# Designing a nanobody against a pentapeptide repeat protein

The target is a pentapeptide repeat-containing protein from Eubacteriales. The site is built from strands and adjoining loops, where charged and amide side chains mingle with aromatic and aliphatic ones. The chemical problem is to cover the greasy patches while giving nearby polar groups a fair exchange for the water they lose.

Target sequence: MNQEEFEKKLLEGVKDFRKCNFKRMEIIEKDLSGCNFEQASFEFCKFESLNLRELCMRGANLYCCNLSRLKVNGGDWRGVRIADSRMSEKRENRWTDFPRPLDFESQIQKCDFKNVNIQMCNIHSHIMNCVFQNVDFEHSDLRRSHFWQVMIKNSKMQRVNLQEMSFTGTITNSLLRESDFRASLIQNSYINKCDMLGGRYRNALIRNVKMERDAIDRSFELAIKENIRYQNVENKGAILREL

Starting nanobody: QVQLQESGGGLVAAGGSLRLSCAASGNTDRINVMGWYRQAPGKERELVASIPLSGITNYADSVKGRFTISRDNAKNTVYLAMASLKPEDTAVYYCAALLFASGSYDPSNPASYNYWGQGTQVTVSS

The two are predicted to dock like this:
Amino acid sequence: MNQEEFEKKLLEGVKDFRKCNFKRMEIIEKDLSGCNFEQASFEFCKFESLNLRELCMRGANLYCCNLSRLKVNGGDWRGVRIADSRMSEKRENRWTDFPRPLDFESQIQKCDFKNVNIQMCNIHSHIMNCVFQNVDFEHSDLRRSHFWQVMIKNSKMQRVNLQEMSFTGTITNSLLRESDFRASLIQNSYINKCDMLGGRYRNALIRNVKMERDAIDRSFELAIKENIRYQNVENKGAILREL
Amino acid sequence: QVQLQESGGGLVAAGGSLRLSCAASGNTDRINVMGWYRQAPGKERELVASIPLSGITNYADSVKGRFTISRDNAKNTVYLAMASLKPEDTAVYYCAALLFASGSYDPSNPASYNYWGQGTQVTVSS
């Protein structure tokens, strides 16, 4: 589907874009609320300044896309895949077929996600200056993602793969139980009212972090800690899940 | 909408101390950085200190070692303890708030801040 065809369909009130393919599209200040992009493919697309209600992205694939200034409220993003060009490095002639990218990684910046189901997703991206409120990430793979100045609030992040990720920002009133933080970096952050029981922390580095009213157990002892301030943190002790 | 209310300004002799406070009210749940700026007569507004939720502070060189910024995250309140005050510290002091997912993130640039207080006067006599 090309840019002109897509814009015409939107003006006609079309909402069904399941399994459609979008390449190098610029979707700026359009109303996509209620659209269904289930299993759609987006490559090198730009989404900018969108207010989206109840957007269906179930099983959609976003490759080397830029998401900027999105306000997302509600919707089904389960199984969404967001990847950068590094996942395609072994494909021959891809390096010669397009300009050297200014950023070879997917970017999500200045976005506000609220009340969204993102369970079982696979996201490898730079996530910068974003808010996630009441978002369900359970069973998701967020390995190697870079979170910079991100707020996560009232969210479900149980059993999430966060290996090798980096995080600055705040996590508040969220469930992080049984998540995998191995070889991750959490720094310059505020973690407040979070359930962190039963996680994996071998080679995780946590530095310059204030933790307030969180729940931890012995699994957290495996994290490397530098300059952590604890206030009213509950240590439940004896649960070791790292093997 | 966020409202910022400063207090604690006034007149003080050189070498003296003051403690400013600023309480945020309204829709405060997205506040990331709170900071203090000051503006002397005929000058541009300049950063004094800023503090994000993590508590990792940033100070202007002119106040390092004399001023201490602190924050109560639960009360959405920021404080500026000013010690060893000099006549050069005379200015209107403004509280500012920078929100998550809003504009460019630069705590030292006043254009990055979304909300400003009305200001409180600090006057240091020689």

All structures and outcomes here are computed by a structure prediction model, and none has been tested experimentally. Residues are numbered sequentially along each chain, not by an antibody scheme.

The nanobody meets the site with its three binding loops, CDR1, CDR2 and CDR3, and with framework residue Asn73. Each trial alters the current lead, the best design so far, which at first is the starting nanobody. Swaps always refer to the binder.

## Trial 1: A101Y and S104K

What happens when CDR3 takes tyrosine at 101 and lysine at 104?

Prediction: The variant comes out far behind and is dropped. In the lead, binder Ala101 rests against target Cys130 and Val131, with its backbone hydrogen-bonded to target Asn129, while binder Ser104 grazes target Lys110. The variant has no reliable placement. The ring may be too bulky, or the new lysine may repel Lys110, and the paired swaps leave both possibilities open.

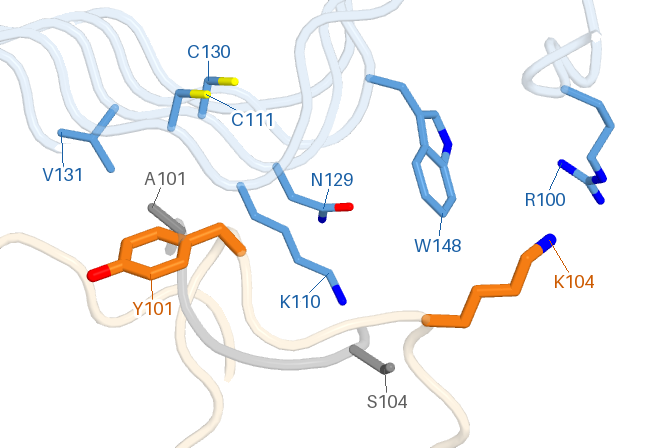
A101Y and S104K near target Lys110, Asn129, Cys130 and Val131, with old side chains gray, new ones orange and target residues blue. Each close-up shows one of several predicted models, with close polar atoms joined by dashes; the text goes by what most predictions agree on, which may be fewer bonds.

## Trial 2: D29V and S102L

How does the design fare with valine at 29 in CDR1 and leucine at 102 in CDR3?

Prediction: It falls far behind, with no trustworthy pose, and the lead stands. Binder Asp29 forms a salt bridge with target Lys153, which valine cannot replace. Binder Ser102 only brushes target Asn129, so leucine brings a greasy group to a polar neighborhood. Either swap could be responsible.

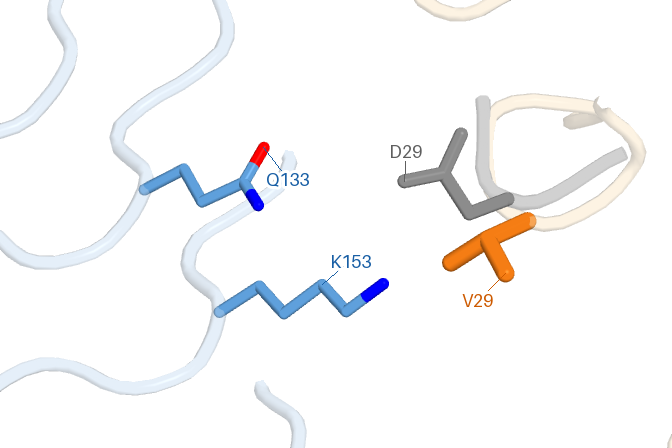
D29V beside target Gln133 and Lys153, overlaid on the earlier design's pose.

## Trial 3: F100Y

What does adding a hydroxyl to the ring at 100 in CDR3 do?

Prediction: This swap comes out ahead and gives the new current lead. Binder Phe100 lies against target Val131, Gln149, Val150, Met151 and Thr170. Tyr100 gives up the Val131 contact, keeps the rest, and hydrogen-bonds to Thr170, including its backbone. The gain probably comes from retaining aromatic packing while satisfying a polar group at the edge of the patch.

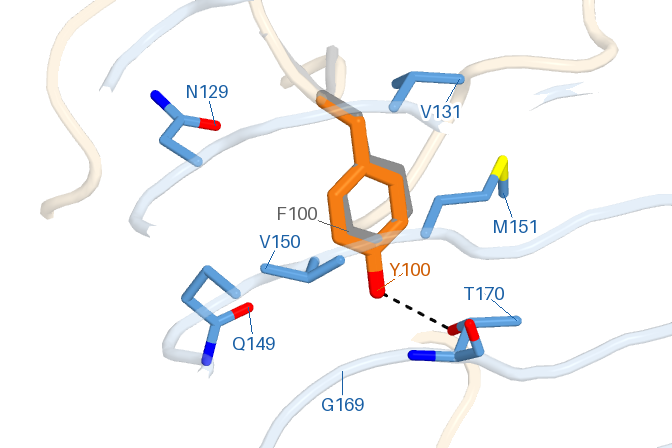
F100Y among target Val131, Gln149, Val150, Met151 and Thr170.

## Trial 4: G55S and S104T

What follows from serine at 55 in CDR2 and threonine at 104 in CDR3?

Prediction: The pair comes out behind and is set aside. Binder position 55 skims target Arg229 as either glycine or serine. Binder Thr104 gains a hydrogen bond to target Lys110, which serine scarcely reaches, so the contacts do not explain the loss. CDR2 may need glycine's backbone freedom, but neither swap is tried alone.

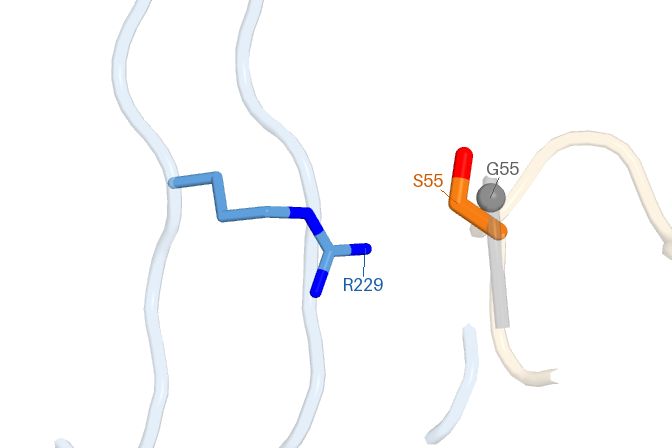
G55S next to target Arg229.

## Trial 5: I56Q and A101T

Where do glutamine at 56 in CDR2 and threonine at 101 in CDR3 leave the design?

Prediction: They leave it far behind, and neither is kept. The model cannot place this variant with confidence. Binder Ile56 sits against target Asn208, and glutamine trades its compact hydrocarbon for a flexible polar chain. At binder 101, threonine branches right beside the backbone that bonds to target Asn129. Crowding there is plausible, though the blame cannot be divided.

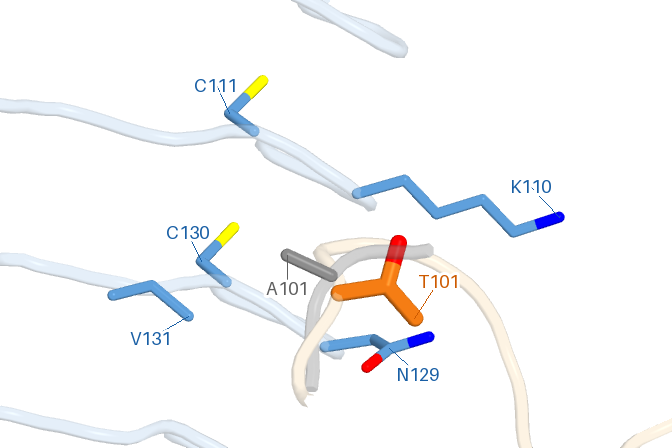
A101T near target Asn129, Cys130 and Val131, overlaid on the earlier design's pose.

## Trial 6: D29E and R30V

How does CDR1 respond to glutamate at 29 and valine at 30?

Prediction: The result lands far behind, without a dependable pose, so the lead is unchanged. Binder Arg30, despite the like charge of nearby target Lys114, forms a salt bridge with target Asp112, hydrogen-bonds to Gln133 and lies against Val131. Valine can supply neither polar interaction. Glutamate preserves the charge that pairs with target Lys153 but lengthens the reach. Losing arginine seems the likelier cause, although this is not isolated.

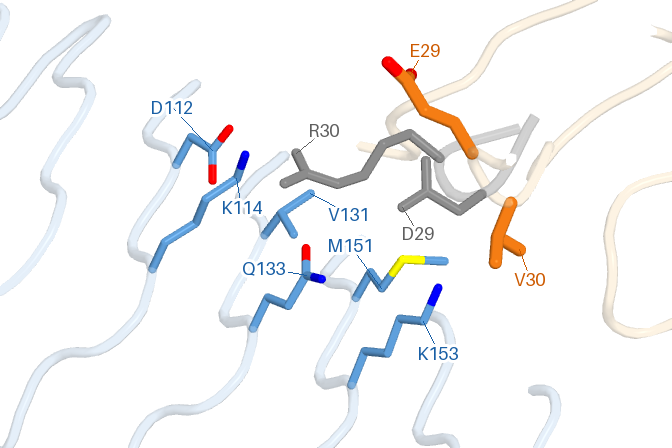
D29E and R30V near target Asp112, Lys114, Val131, Gln133 and Lys153, overlaid on the earlier design's pose.

## Trial 7: D29K

What is the effect of lysine at 29 in CDR1?

Prediction: Lysine puts the design far behind and is discarded. No convincing pose emerges. The swap removes the salt bridge from binder Asp29 to target Lys153 and would set one positive charge against another. Because it comes alone, it shows that this position matters, most likely through charge pairing.

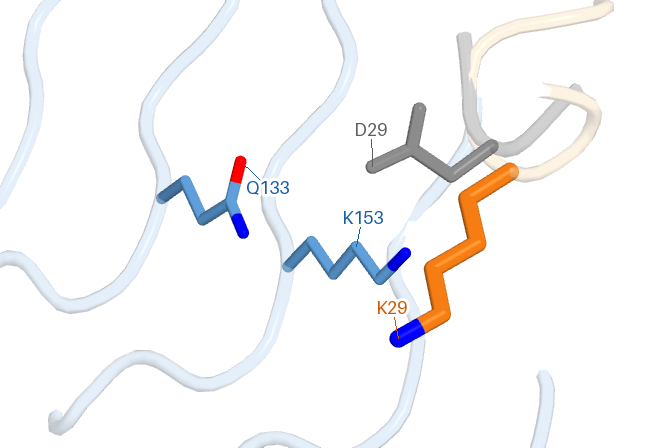
D29K beside target Gln133 and Lys153, overlaid on the earlier design's pose.

## Trial 8: S54M

How does methionine fare at 54 in CDR2?

Prediction: Far behind is where this variant ends up, and serine stays. Binder Ser54 nestles against target Ser189, whereas the methionine variant has no credible placement. A small polar residue fits this close approach, and a long, greasy one may hold the loop off the surface.

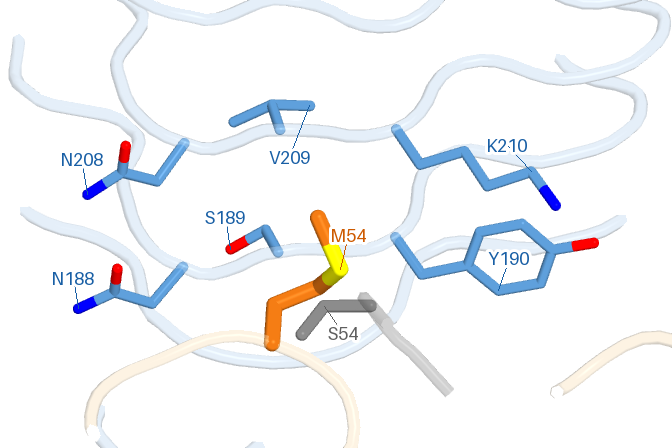
S54M near target Asn188, Ser189, Tyr190 and Asn208.

## Trial 9: L53M and Y100T

What comes of methionine at 53 in CDR2 together with threonine at 100 in CDR3?

Prediction: The combination trails far behind the lead and is dropped, its pose uncertain. Binder Leu53 covers target Thr170 and Tyr190, and methionine is similarly hydrophobic but more flexible. Threonine keeps a hydroxyl at binder 100, yet seems too short to span target Gln149, Val150 and Met151 and reach Thr170. The missing ring is the stronger suspect, but methionine may contribute.

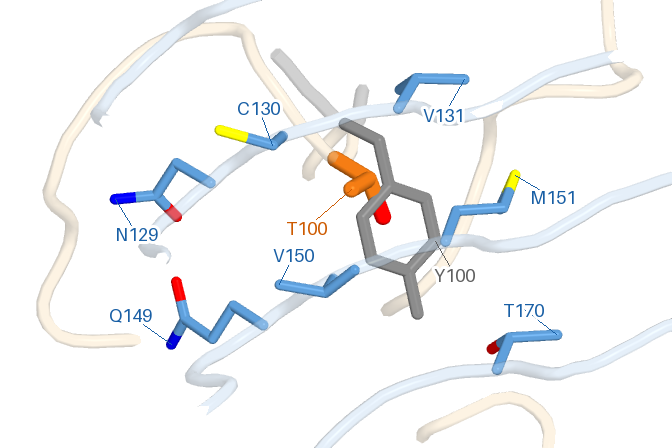
Y100T near target Gln149, Val150, Met151 and Thr170.

## Trial 10: S54K and G103P

What happens with lysine at 54 in CDR2 and proline at 103 in CDR3?

Prediction: This design also comes out far behind, and the lead holds. Its placement is unreliable. Lysine, like methionine, puts a long chain where binder Ser54 meets target Ser189. Binder Gly103 hydrogen-bonds through its backbone to target Asn129, and proline both restricts the backbone and removes its amide hydrogen. Either change could unseat a loop.

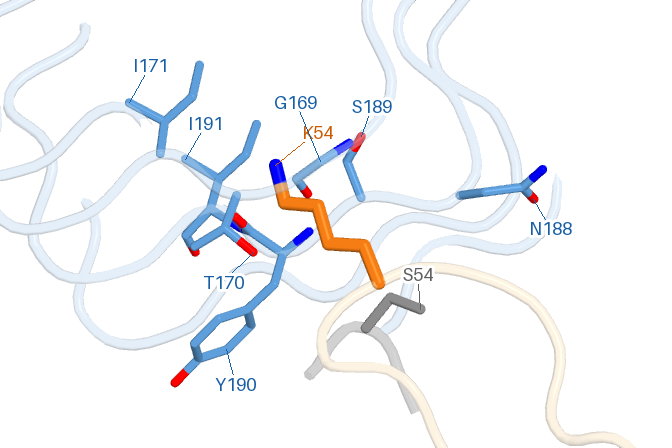
S54K near target Thr170, Asn188, Ser189 and Tyr190, overlaid on the earlier design's pose.

## Trial 11: S104D and Y105H

How do aspartate at 104 and histidine at 105 in CDR3 compare with the lead?

Prediction: They come out ahead, and both enter the current lead. Binder Asp104 turns serine's glancing contact with target Lys110 into a salt bridge. Binder His105 lies against target Trp148 and Gln149, as tyrosine does, with a smaller ring. The new charge pair is the most visible explanation, though the gain belongs to the swaps jointly.

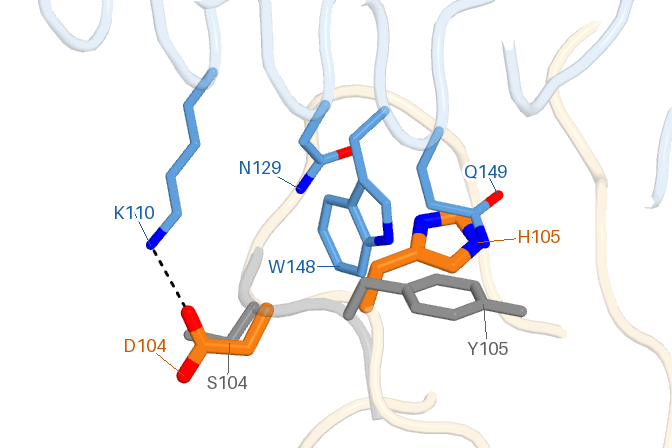
S104D and Y105H with target Lys110, Asn129, Trp148 and Gln149.

## Trial 12: G103S

What does serine do at 103 in CDR3?

Prediction: The swap sends the design far behind, so glycine remains. The variant finds no secure pose. Serine could in principle keep the backbone hydrogen bond from binder Gly103 to target Asn129, so the loop probably needs a shape, or a close fit, that only glycine allows. The earlier proline result is consistent with this.

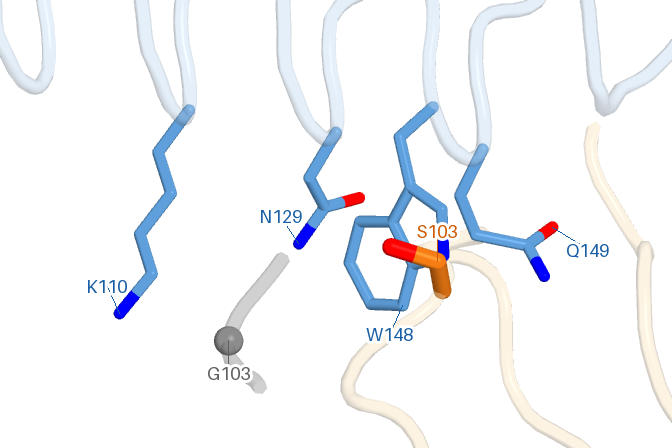
G103S near target Lys110, Asn129, Trp148 and Gln149, overlaid on the earlier design's pose.

## Trial 13: I56L and A101P

How does the design respond to leucine at 56 in CDR2 and proline at 101 in CDR3?

Prediction: It comes out far behind, and neither swap is carried forward. Binder Leu56 contacts target Asn188 instead of Asn208. Binder Pro101 touches target Asn129 but loses alanine's backbone hydrogen bond and its contacts with Cys130 and Val131.

Other links disappear too: the hydrogen bonds from binder Asn32 to target Gln149 and from binder Tyr100 to the target Thr170 backbone, and the salt bridge from binder Asp104 to target Lys110. Proline may distort CDR3 and shift the whole interface, although leucine's share is unknown.

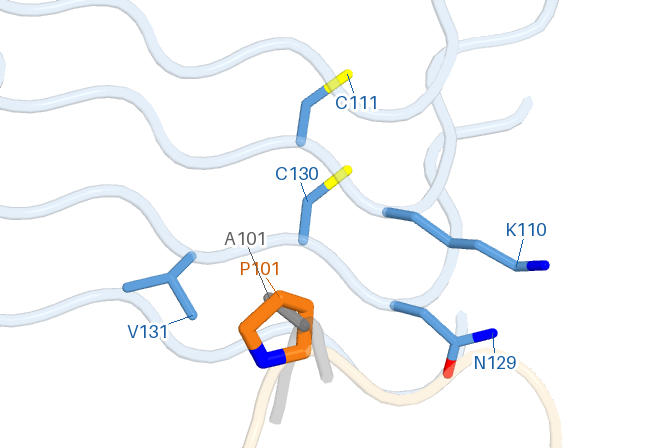
A101P near target Lys110, Asn129, Cys130 and Val131.

## Trial 14: A101G and H105Q

What results from glycine at 101 and glutamine at 105 in CDR3?

Prediction: The pair comes out ahead and becomes the current lead. Binder Gly101 gives up alanine's packing on target Cys130 and Val131 but keeps the backbone hydrogen bond to Asn129. Binder Gln105 retains the contacts with target Trp148 and Gln149, and now also rests against Asn129 and hydrogen-bonds to it. Elsewhere, binder Asp29 gains packing against target Lys153. Glycine may let the loop settle while glutamine supplies a well-matched amide, but neither can be credited alone.

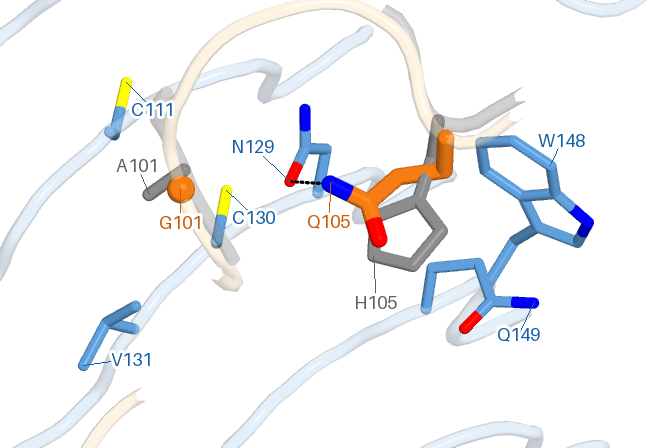
A101G and H105Q with target Asn129, Cys130, Val131, Trp148 and Gln149.

## The resulting design

The lead from trial 14 is the best overall, carrying F100Y, A101G, S104D and Y105Q. It comes out far ahead of the starting nanobody in the prediction, with a confidently modelled interface.

Final nanobody: QVQLQESGGGLVAAGGSLRLSCAASGNTDRINVMGWYRQAPGKERELVASIPLSGITNYADSVKGRFTISRDNAKNTVYLAMASLKPEDTAVYYCAALLYGSGDQDPSNPASYNYWGQGTQVTVSS

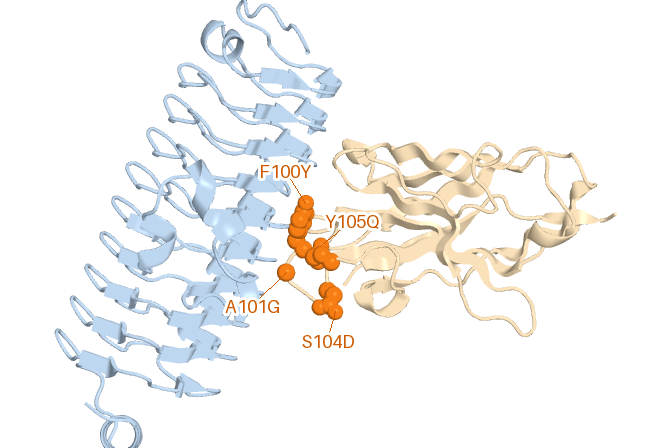
The final complex, with the target pale blue, the binder pale orange and side chains that differ from the start as orange spheres.

## What this target wants from a binder

The predictions favor complementary charges: binder Asp29 for target Lys153, binder Arg30 for target Asp112, and binder Asp104 for target Lys110. Of these positions, only 29 is tested alone.

In CDR3, they favor tyrosine at 100, whose ring covers target Gln149, Val150 and Met151 while its hydroxyl can reach Thr170. Target Asn129 is best served by backbone hydrogen bonds from glycines at binder 101 and 103, along with the amide of binder Gln105, which also lies against target Trp148.

In CDR2, the favored designs keep a small Ser54 near target Ser189 and glycine at 55. Hydrophobic Leu53 sits against target Thr170 and Tyr190, and Ile56 against target Asn208. Framework Asn73 also contacts Tyr190, but is never varied.

The predictions argue most directly against a positive charge at binder 29, a long side chain at 54 and replacing Gly103. Paired swaps also caution against anything larger than alanine at 101, removing the ring at 100 or losing Arg30.